Q: What chemical problem does this site on a bacterial DUF1801 domain-containing protein pose for a nanobody?

A: The site is mostly helical, with greasy side chains lying among charged ones. A binder has to cover the former without stranding the latter away from water or a partner. Every structure and binding outcome here comes from computation, not experiment.

Q: The target sequence is: MTVDEYIVASPDVARPILRRIREMAVVLCPDAHETISYKMPALRQGRVFLYYAGFKHHIGIYPPVKAPAELVEALKPHRGPKGNLQFRYADGIPYDLVERVILSLHTEYASGAASAGAESRQ

The starting nanobody is: EVQLVESGGGLVQTGDSLRLSCAASGSSVDFSVAAWFRQAPGKQRELVARVWDDGDTGYADFAKVRFTISRDTAKQTVYLQMSSLRPEDTAVYYCAVFWRSRAYWGQGTQVTVSS

A model of the two together, with the target as the first chain:
């Protein structure tokens, strides 16, 4: 299964949202490669740092964001019971916030990425 | 096949402005998002700015005040207006776009800012 096939098979409301998240992640993380992991779209740079999926009522994004604190605070309304991120379609997708999540996860987990995020904040 | 050509780089002085251009060539390209990155010697590439086909923009913190990204949707061209340039802006600047499930990159244009 490819990422394209996953998106085509997703709920109608999710498809344009998943395409936008995919495009954002691929352009923003130029050294990463797309894959399918745990039956959902993922990005790998050394290790997988981002998973995203379209569910019936929301987009899920994994793993949980641990830093920076202001981002963690901004994400509180979007946390599910296990701390995973859930962005409900009915609320509108906050793409600027999703972008910050992608970049934070890349900095935290991707091989060779940590200095890029830290440099941006100086 | 998409080819991206960056232009507009060069040697300038602190305080100067530059406008970088990125033109896509090939078949009719309808990319949904475009971005500028930069890479200084010995550093990793970092996002400068990105723009969606609906005009929605986003910037890295260092770029929010001094740089403006824009696009000409009809010509599939992306611009980066840089003002108040500083020596720390010295880098190779790269354009990237997403099209047909892939990212495409230009070869980069050098920007050098002298004190």
């Amino acid at each position: 299964m490819t990422v394209d096939e996953y998106i085509v098979a997703s709920p109608d409301v999710a498809r344009p949202i998943l395409r936008r998240i995919r495009e954002m992640a691929v352009v923003l993380c130029p050294d990463a490669h797309e894959t399918i992991s745990y039956k959902m779209p993922a990005l790998r740079q050394g290790r997988v740092f981002l998973y995203y999926a379209g569910f019936k009522h929301h987009i899920g994004i994994y793993p949980p964001v641990k830093a920076p604190a202001e981002l963690v605070e901004a994400l509180k309304p979007h946390r599910g019971p296990k701390g995973n991120l859930q962005f409900r379609y009915a609320d509108g997708i906050p793409y600027d916030l999703v972008e910050r999540v992608i970049l934070s996860l890349h900095t935290e987990y991707a091989s060779g990425a940590a200095s890029a995020g830290a440099e941006s904040r100086q | 096949e998409v080819q991206l050509v960056e232009s507009g780089g060069g040697l300038v002085q602190t305080g100067d402005s530059l406008r970088l251009s990125c033109a896509a060539s090939g078949s009719s390209v309808d990319f949904s998002v475009a971005a500028w990155f930069r890479q200084a010697p010995g550093k990793q590439r970092e996002l400068v700015a990105r723009v969606w086909d609906d005009g929605d923009t986003g910037y890295a913190d260092f770029a929010k005040v001094r740089f403006t990204i824009s696009r000409d949707t009809a010509k599939q061209t992306v611009y980066l207006q840089m003002s108040s340039l500083r020596p720390e802006d010295t880098a190779v600047y790269y354009c990237a776009v997403f099209w047909r499930s892939r990212a495409y990159w230009g070869q980069g244009t050098q920007v050098t800012v002298s004190s």

How do they meet?

A: Numbering runs sequentially along each chain, without an antibody scheme. In the model, binder Val33, Trp52 and Phe98, from CDR1, CDR2 and CDR3 respectively, cover the target helix bearing Glu23, Met24, Val26 and Val27, helped by framework Phe37 and Leu47. Binder Arg50 pairs with target Asp96 and Glu99, and binder Asp54 and Asp56 with target Arg20. Each design makes replacements in the binder that is best so far, the baseline.

Q: Do valine 33 to leucine and phenylalanine 98 to tyrosine reduce the binder's hold on the target?

A: No, the predicted hold becomes firmer, and this is the new baseline. Binder Leu33 keeps valine's contact with target Val27 but leaves Glu23, while Tyr98 covers target Glu23, Val26 and Val27 as phenylalanine does. Binder Arg45 loses its salt bridge to target Asp31. The contacts don't explain the gain, and neither replacement can take sole credit.

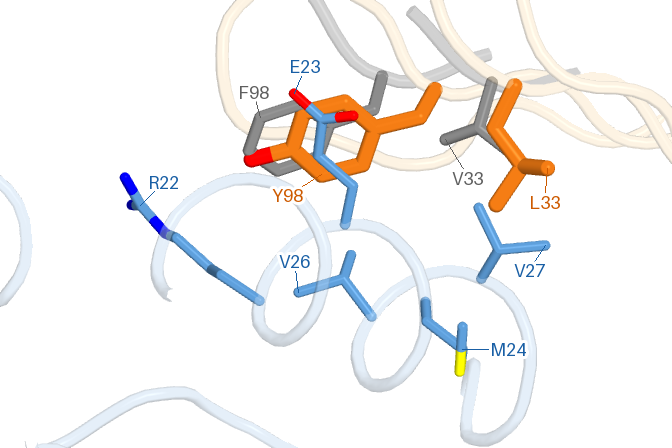
Valine 33 to leucine and phenylalanine 98 to tyrosine by target Glu23, Val26 and Val27, with old side chains gray, new ones orange and target residues blue. Throughout, dashed lines are the polar contacts of just the one model drawn; the discussion ignores those that don't recur across predictions.

Q: Quick check on leucine 33 to valine, tryptophan 52 to glutamate and serine 101 to alanine: gain, loss or wash?

A: A large predicted loss, with no reliable binding arrangement. Binder Ser101 only grazes the target, but Trp52 lies against target Arg20, Glu23 and Met24. Trading that broad ring for an acid near Glu23 is a plausible cause.

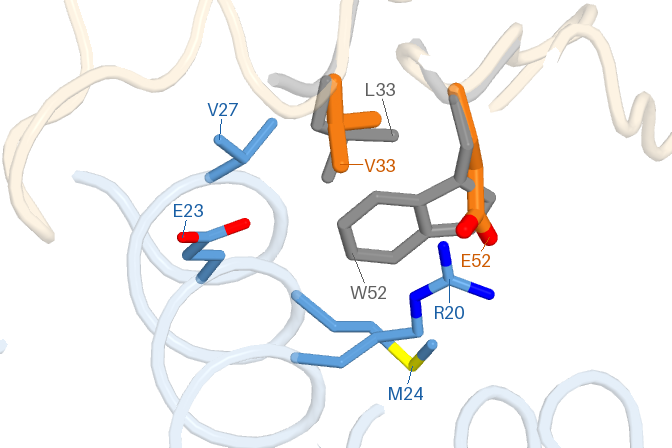
Tryptophan 52 to glutamate and leucine 33 to valine, overlaid on the baseline pose by target Arg20, Glu23, Met24 and Val27.

Q: How does tryptophan 52 to tyrosine rank against the baseline?

A: About level in predicted binding, so it isn't kept. The smaller ring retains target Arg20 but leaves Glu23 and Met24. Binder Leu33 now reaches Met24, perhaps compensating.

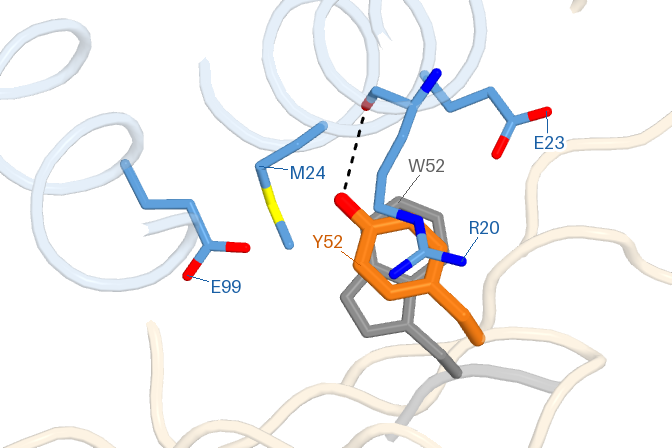
Tryptophan 52 to tyrosine near target Arg20, Glu23 and Met24.

Q: Do tyrosine 98 to phenylalanine and tyrosine 104 to tryptophan weaken the hold?

A: No, the predicted hold is about the same, and the baseline stays. The binder settles differently, with Phe98 keeping tyrosine's partners and adding target Arg22. Binder position 104 makes no lasting contact either way. The hydroxyl at 98 seems dispensable.

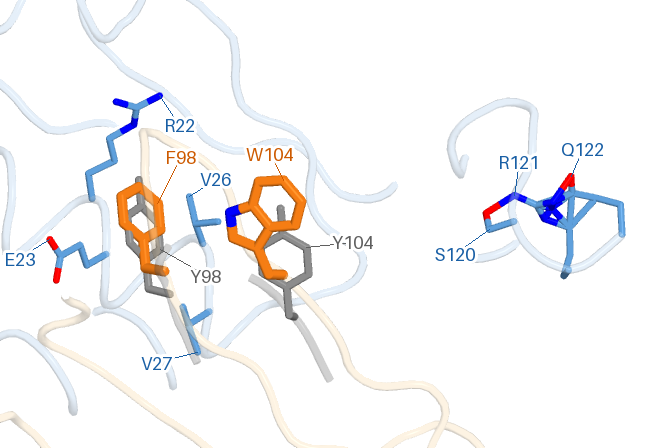
Tyrosine 98 to phenylalanine and tyrosine 104 to tryptophan, with target Arg22, Glu23, Val26 and Val27.

Q: Tryptophan 52 to phenylalanine: gain, loss or wash?

A: A predicted gain, which becomes the baseline. Binder Phe52 keeps target Arg20 and Met24 and trades Glu23 for Tyr95. Binder Leu33 also reaches Met24, Leu47 meets target Glu99, and Asp53 forms a salt bridge with target Arg20. A compact ring without tyrosine's hydroxyl probably fits this largely nonpolar spot better.

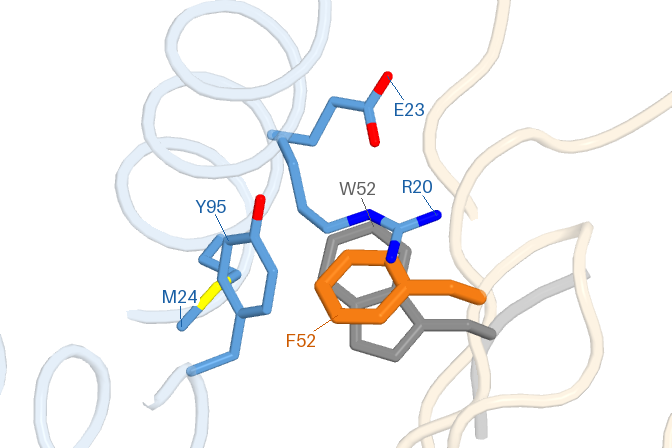
Tryptophan 52 to phenylalanine among target Arg20, Glu23, Met24 and Tyr95.

Q: Where does a design with phenylalanine 52 to tryptophan, aspartate 54 to tryptophan and tyrosine 98 to isoleucine rank?

A: Far below the baseline in predicted binding, with no trustworthy placement. Tryptophan at 52 is workable in earlier designs, so suspicion falls on removing binder Asp54's salt bridge to target Arg20 and Tyr98's ring over target Val26 and Val27.

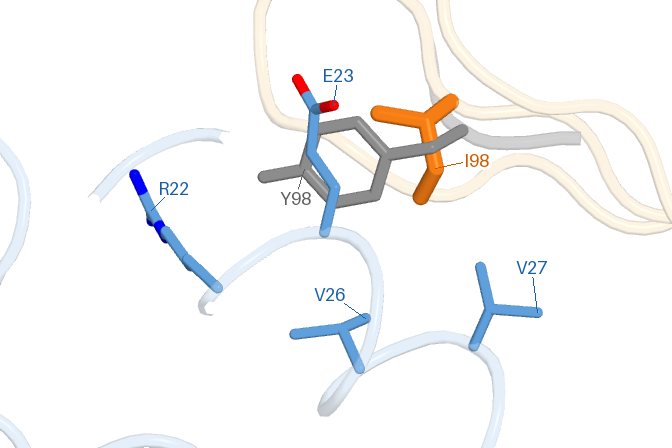
Tyrosine 98 to isoleucine by target Arg22, Glu23, Val26 and Val27.

Q: Does valine 29 to isoleucine loosen the hold?

A: No, the predicted hold is essentially unaffected, and the baseline stands. Neither side chain at this CDR1 position stays in contact with the target, so the extra carbon has nothing there to cover.

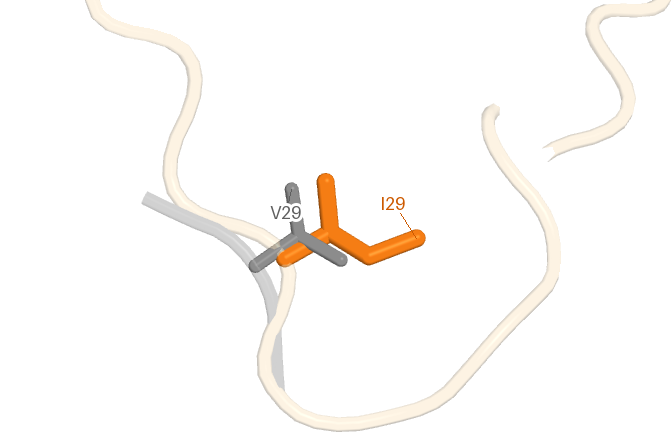
Valine 29 to isoleucine, with no target residue near enough to draw.

Q: Leucine 33 to glutamine, glycine 58 to arginine and tyrosine 98 to histidine: gain, loss or wash?

A: A heavy predicted loss, leaving the binder's position uncertain. In the baseline, binder Leu33 and Tyr98 together cover target Met24, Val26 and Val27, while Gly58 just brushes target Asp96. More polar side chains over that greasy patch probably shed water for little return.

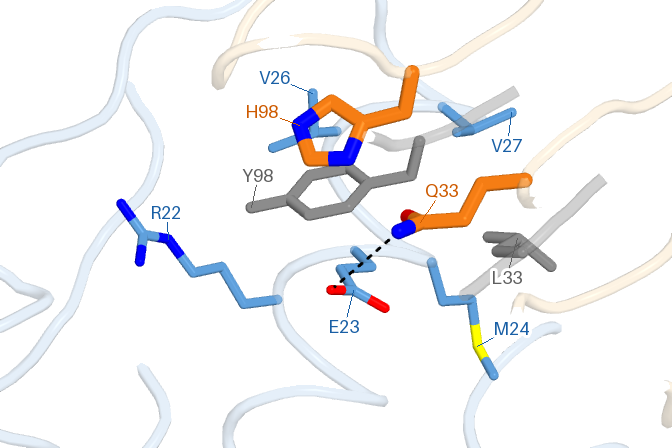
Leucine 33 to glutamine and tyrosine 98 to histidine by target Glu23, Met24, Val26 and Val27.

Q: How do arginine 50 to tyrosine and phenylalanine 52 to arginine rank together?

A: Far below the baseline, with no dependable complex predicted. Tyrosine cannot reproduce binder Arg50's salt bridges to target Asp96 and Glu99, and arginine at 52 would bring positive charge beside target Arg20. Either could be responsible.

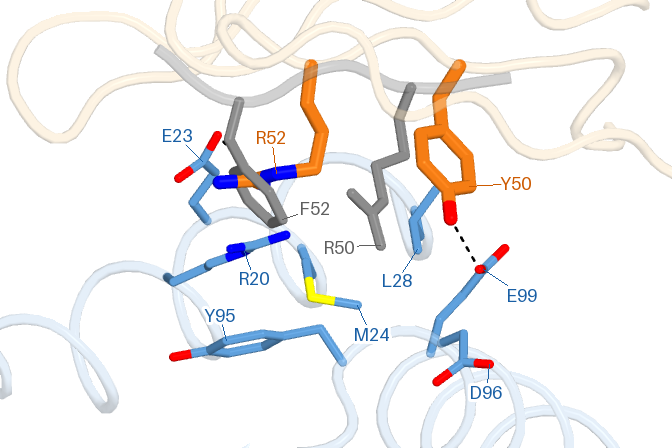
Arginine 50 to tyrosine and phenylalanine 52 to arginine near target Arg20, Met24, Tyr95, Asp96 and Glu99.

Q: Do arginine 50 to alanine and alanine 103 to isoleucine reduce the hold?

A: Yes, the predicted hold falls sharply, and no convincing arrangement emerges. Alanine removes the charge facing target Asp96 and Glu99. Binder Ala103, in CDR3, already touches target Val27, so isoleucine may also crowd it.

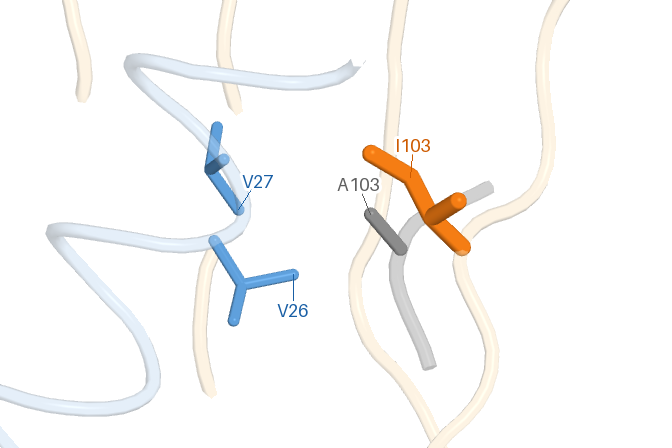
Alanine 103 to isoleucine beside target Val26 and Val27.

Q: Leucine 33 to glutamine, arginine 50 to glutamate and alanine 103 to valine: gain, loss or wash?

A: A large predicted loss, without a credible docking. Binder Glu50 would face target Asp96 and Glu99 with like charge, and the other replacements add polarity and bulk by target Val27. Their effects can't be separated.

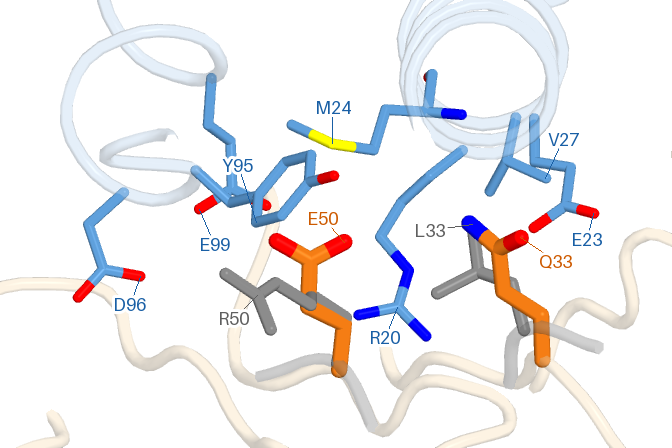
Leucine 33 to glutamine and arginine 50 to glutamate, overlaid on the baseline pose by target Met24, Val27, Asp96 and Glu99.

Q: Where do phenylalanine 52 to leucine, valine 97 to lysine and serine 101 to alanine place the design?

A: Below the baseline in predicted binding. The binder repositions, and Leu52 keeps target Arg20 and Met24 but exchanges Tyr95 for Glu23. Binder Ser32 loses its hydrogen bond to Glu23, and Leu33 leaves Met24. Binder positions 97 and 101 have marginal contact at most, before or after.

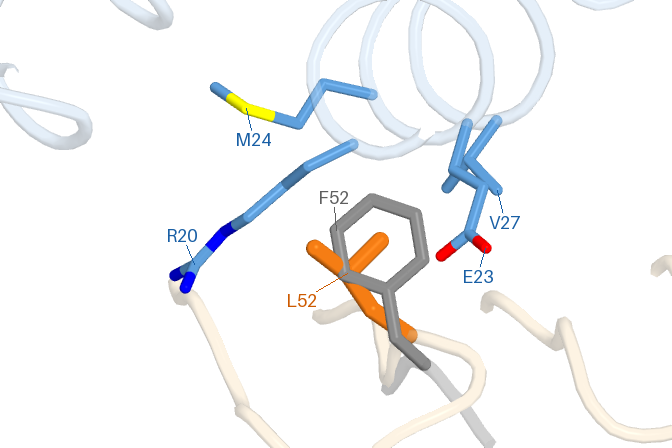
Phenylalanine 52 to leucine by target Arg20, Glu23, Met24 and Val27, with the old binder overlaid on the new pose.

Q: Does phenylalanine 52 to leucine alone reduce the hold?

A: Yes, the predicted hold is greatly reduced, with no reliable placement. Greasiness alone seems insufficient against target Arg20, Met24 and Tyr95, where a flat ring probably matters. The contacts don't show why leucine fares less badly in the previous combination.

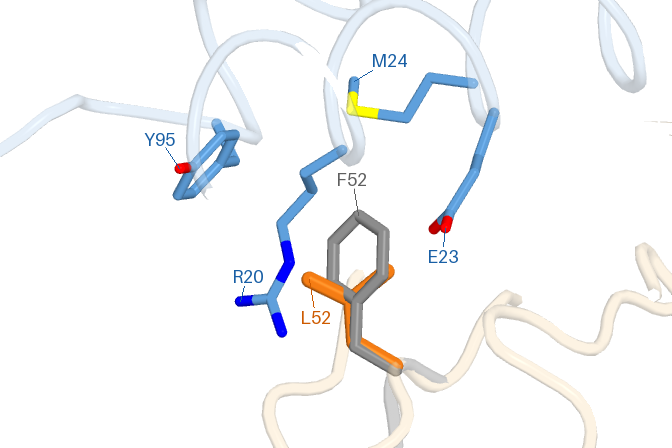
Phenylalanine 52 to leucine, overlaid on the baseline pose among target Arg20, Met24 and Tyr95.

Q: Serine 32 to threonine, threonine 57 to alanine and arginine 100 to lysine: gain, loss or wash?

A: A predicted gain, and all are carried into the baseline. Binder Thr32 keeps serine's hydrogen bond to target Glu23. Position 57 loses a faint touch on target Asp96, and 100 remains without a stable partner. Elsewhere, binder Asp56 pairs with target Arg20 again and Ala103 reaches target Val26. The fit may be subtly adjusted, but which replacement helps is unresolved.

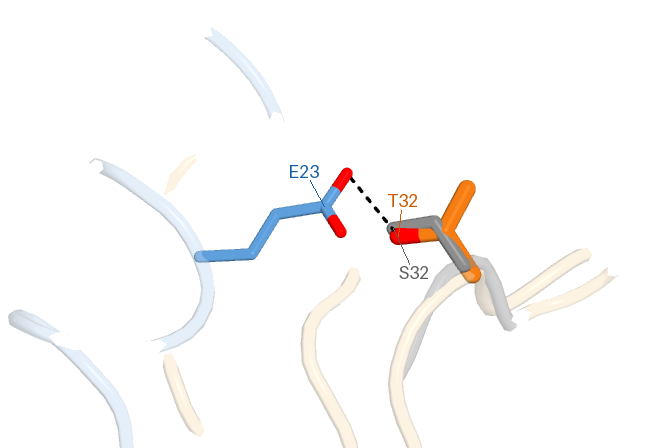
Serine 32 to threonine beside target Glu23.

Q: How does leucine 33 to proline with arginine 50 to serine rank?

A: Far below the baseline in predicted binding. Binder Ser50 has no salt bridges to target Asp96 and Glu99, and Pro33 no longer reaches target Met24. As the binder moves, its Phe37 leaves target Val27 and Leu28, and its Asp53 approaches the like-charged target Glu23. Both charge pairing and nonpolar cover appear to suffer.

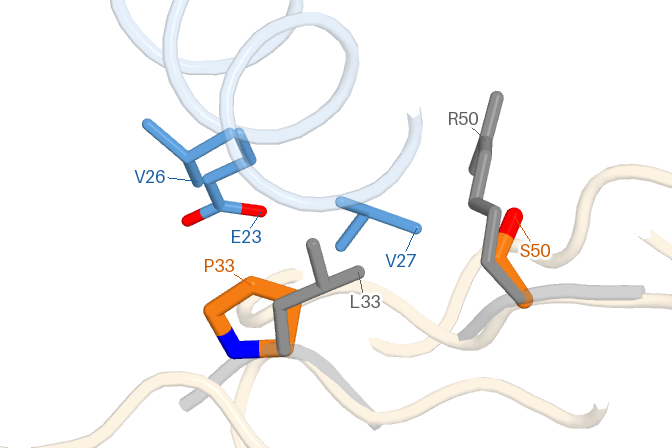
Leucine 33 to proline and arginine 50 to serine near target Glu23, Val26 and Val27, with the old binder overlaid on the new pose.

Q: Do tyrosine 98 to arginine and alanine 103 to valine weaken the hold?

A: Yes, the predicted hold is much weaker. Binder Arg98 keeps tyrosine's contacts and adds a salt bridge to target Glu23, but sits near the positive target Arg22. Val103 keeps alanine's partners, while binder Leu33 leaves target Met24 and Phe52 leaves target Tyr95. The new salt bridge apparently can't offset repulsion, crowding or both.

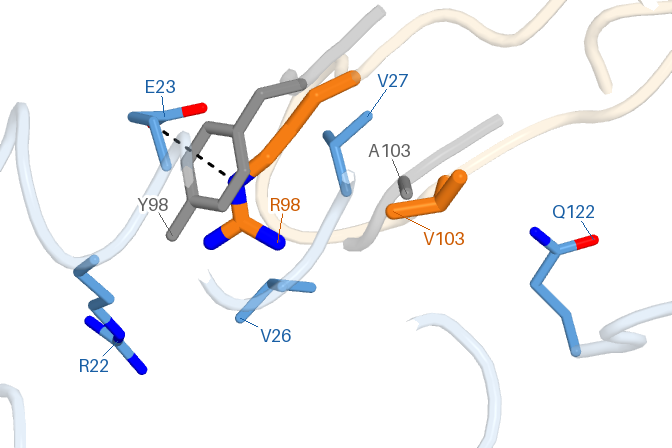
Tyrosine 98 to arginine and alanine 103 to valine by target Arg22, Glu23, Val26 and Val27.

Q: Phenylalanine 52 to glutamate and aspartate 56 to tyrosine: gain, loss or wash?

A: A steep predicted loss, with the arrangement left uncertain. The design removes both the ring against target Met24 and Tyr95 and binder Asp56's salt bridge to target Arg20. Swapping where the ring and acid sit seems to preserve neither role.

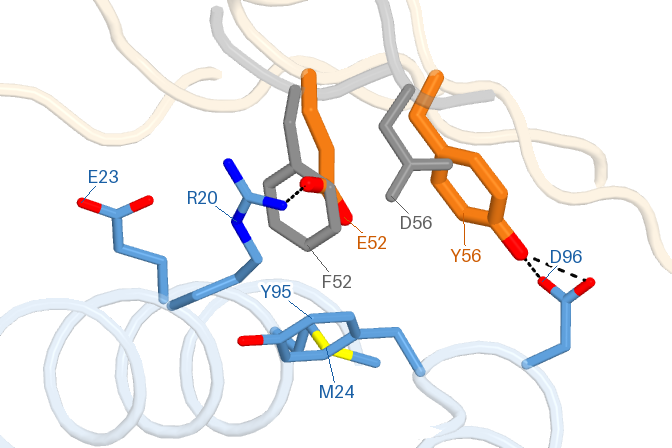
Phenylalanine 52 to glutamate and aspartate 56 to tyrosine near target Arg20, Met24, Tyr95 and Asp96.

Q: Where do threonine 32 to arginine, phenylalanine 52 to glutamate and alanine 103 to valine rank?

A: Far below the baseline in predicted binding. In an altered orientation, binder Arg32 turns the hydrogen bond with target Glu23 into a salt bridge, and Glu52 pairs with target Arg20. But position 52 abandons target Met24 and Tyr95, Val103 leaves target Val27, and binder Asp53 loses Arg20. Added charge pairs seem a poor exchange for that cover.

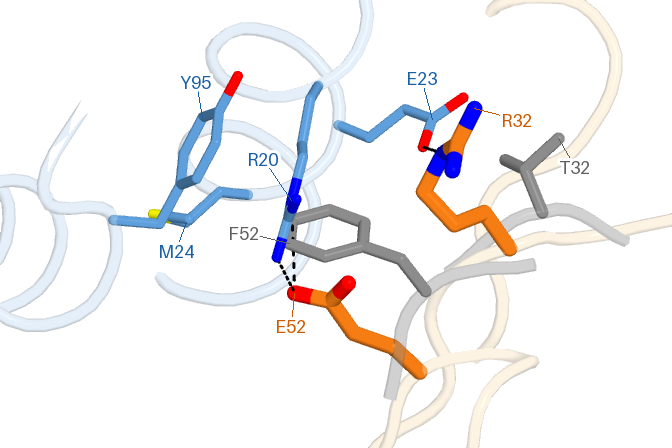
Threonine 32 to arginine and phenylalanine 52 to glutamate by target Arg20, Glu23, Met24 and Tyr95.

Q: Do leucine 33 to valine and phenylalanine 52 to glutamate reduce the hold?

A: Yes, the predicted hold drops greatly, with no dependable complex. Both original side chains touch target Met24, which a shorter chain and an acid would probably leave uncovered.

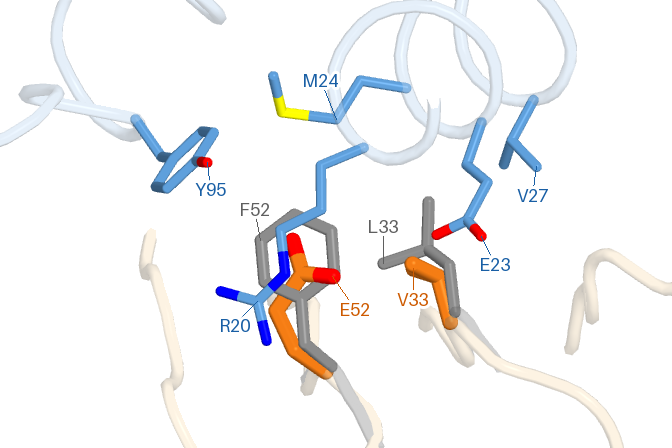
Leucine 33 to valine and phenylalanine 52 to glutamate, overlaid on the baseline pose by target Arg20, Met24, Val27 and Tyr95.

Q: Which design is best overall?

A: The one carrying Thr32, Leu33, Phe52, Ala57, Tyr98 and Lys100. Its predicted binding is far better than the start's, and its interface is modelled with confidence.

Its sequence is: EVQLVESGGGLVQTGDSLRLSCAASGSSVDFTLAAWFRQAPGKQRELVARVFDDGDAGYADFAKVRFTISRDTAKQTVYLQMSSLRPEDTAVYYCAVYWKSRAYWGQGTQVTVSS

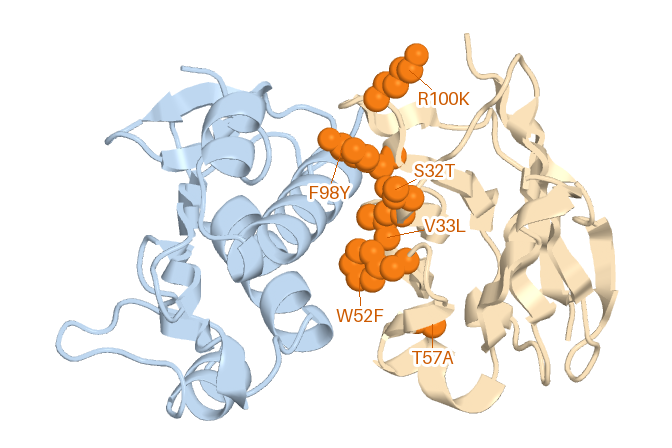
The final complex, with the target pale blue, the binder pale orange and side chains differing from the start as orange spheres.

Q: What does this target want from a binder?

A: The predictions favor nonpolar cover over target Met24, Val26, Val27 and Leu28, bordered by matched charges. The clearest preference is an aromatic ring at binder position 52, ideally phenylalanine, against target Arg20, Met24 and Tyr95. They also favor leucine at binder 33, tyrosine or phenylalanine at 98 and a small alanine at 103, supported by framework Phe37, Leu47 and Trp105.

Around the edge, they favor binder Arg50 facing target Asp96 and Glu99, binder Asp53, Asp54 and Asp56 around target Arg20, and a small hydroxyl side chain at binder 32 for target Glu23. Most of these preferences are inferred from combined replacements, so they are less certain than the one at 52.

The modelled results argue against removing Arg50, putting leucine at 52, enlarging 103, or placing charged or strongly polar side chains at 33, 52 or 98, even where a new salt bridge can form.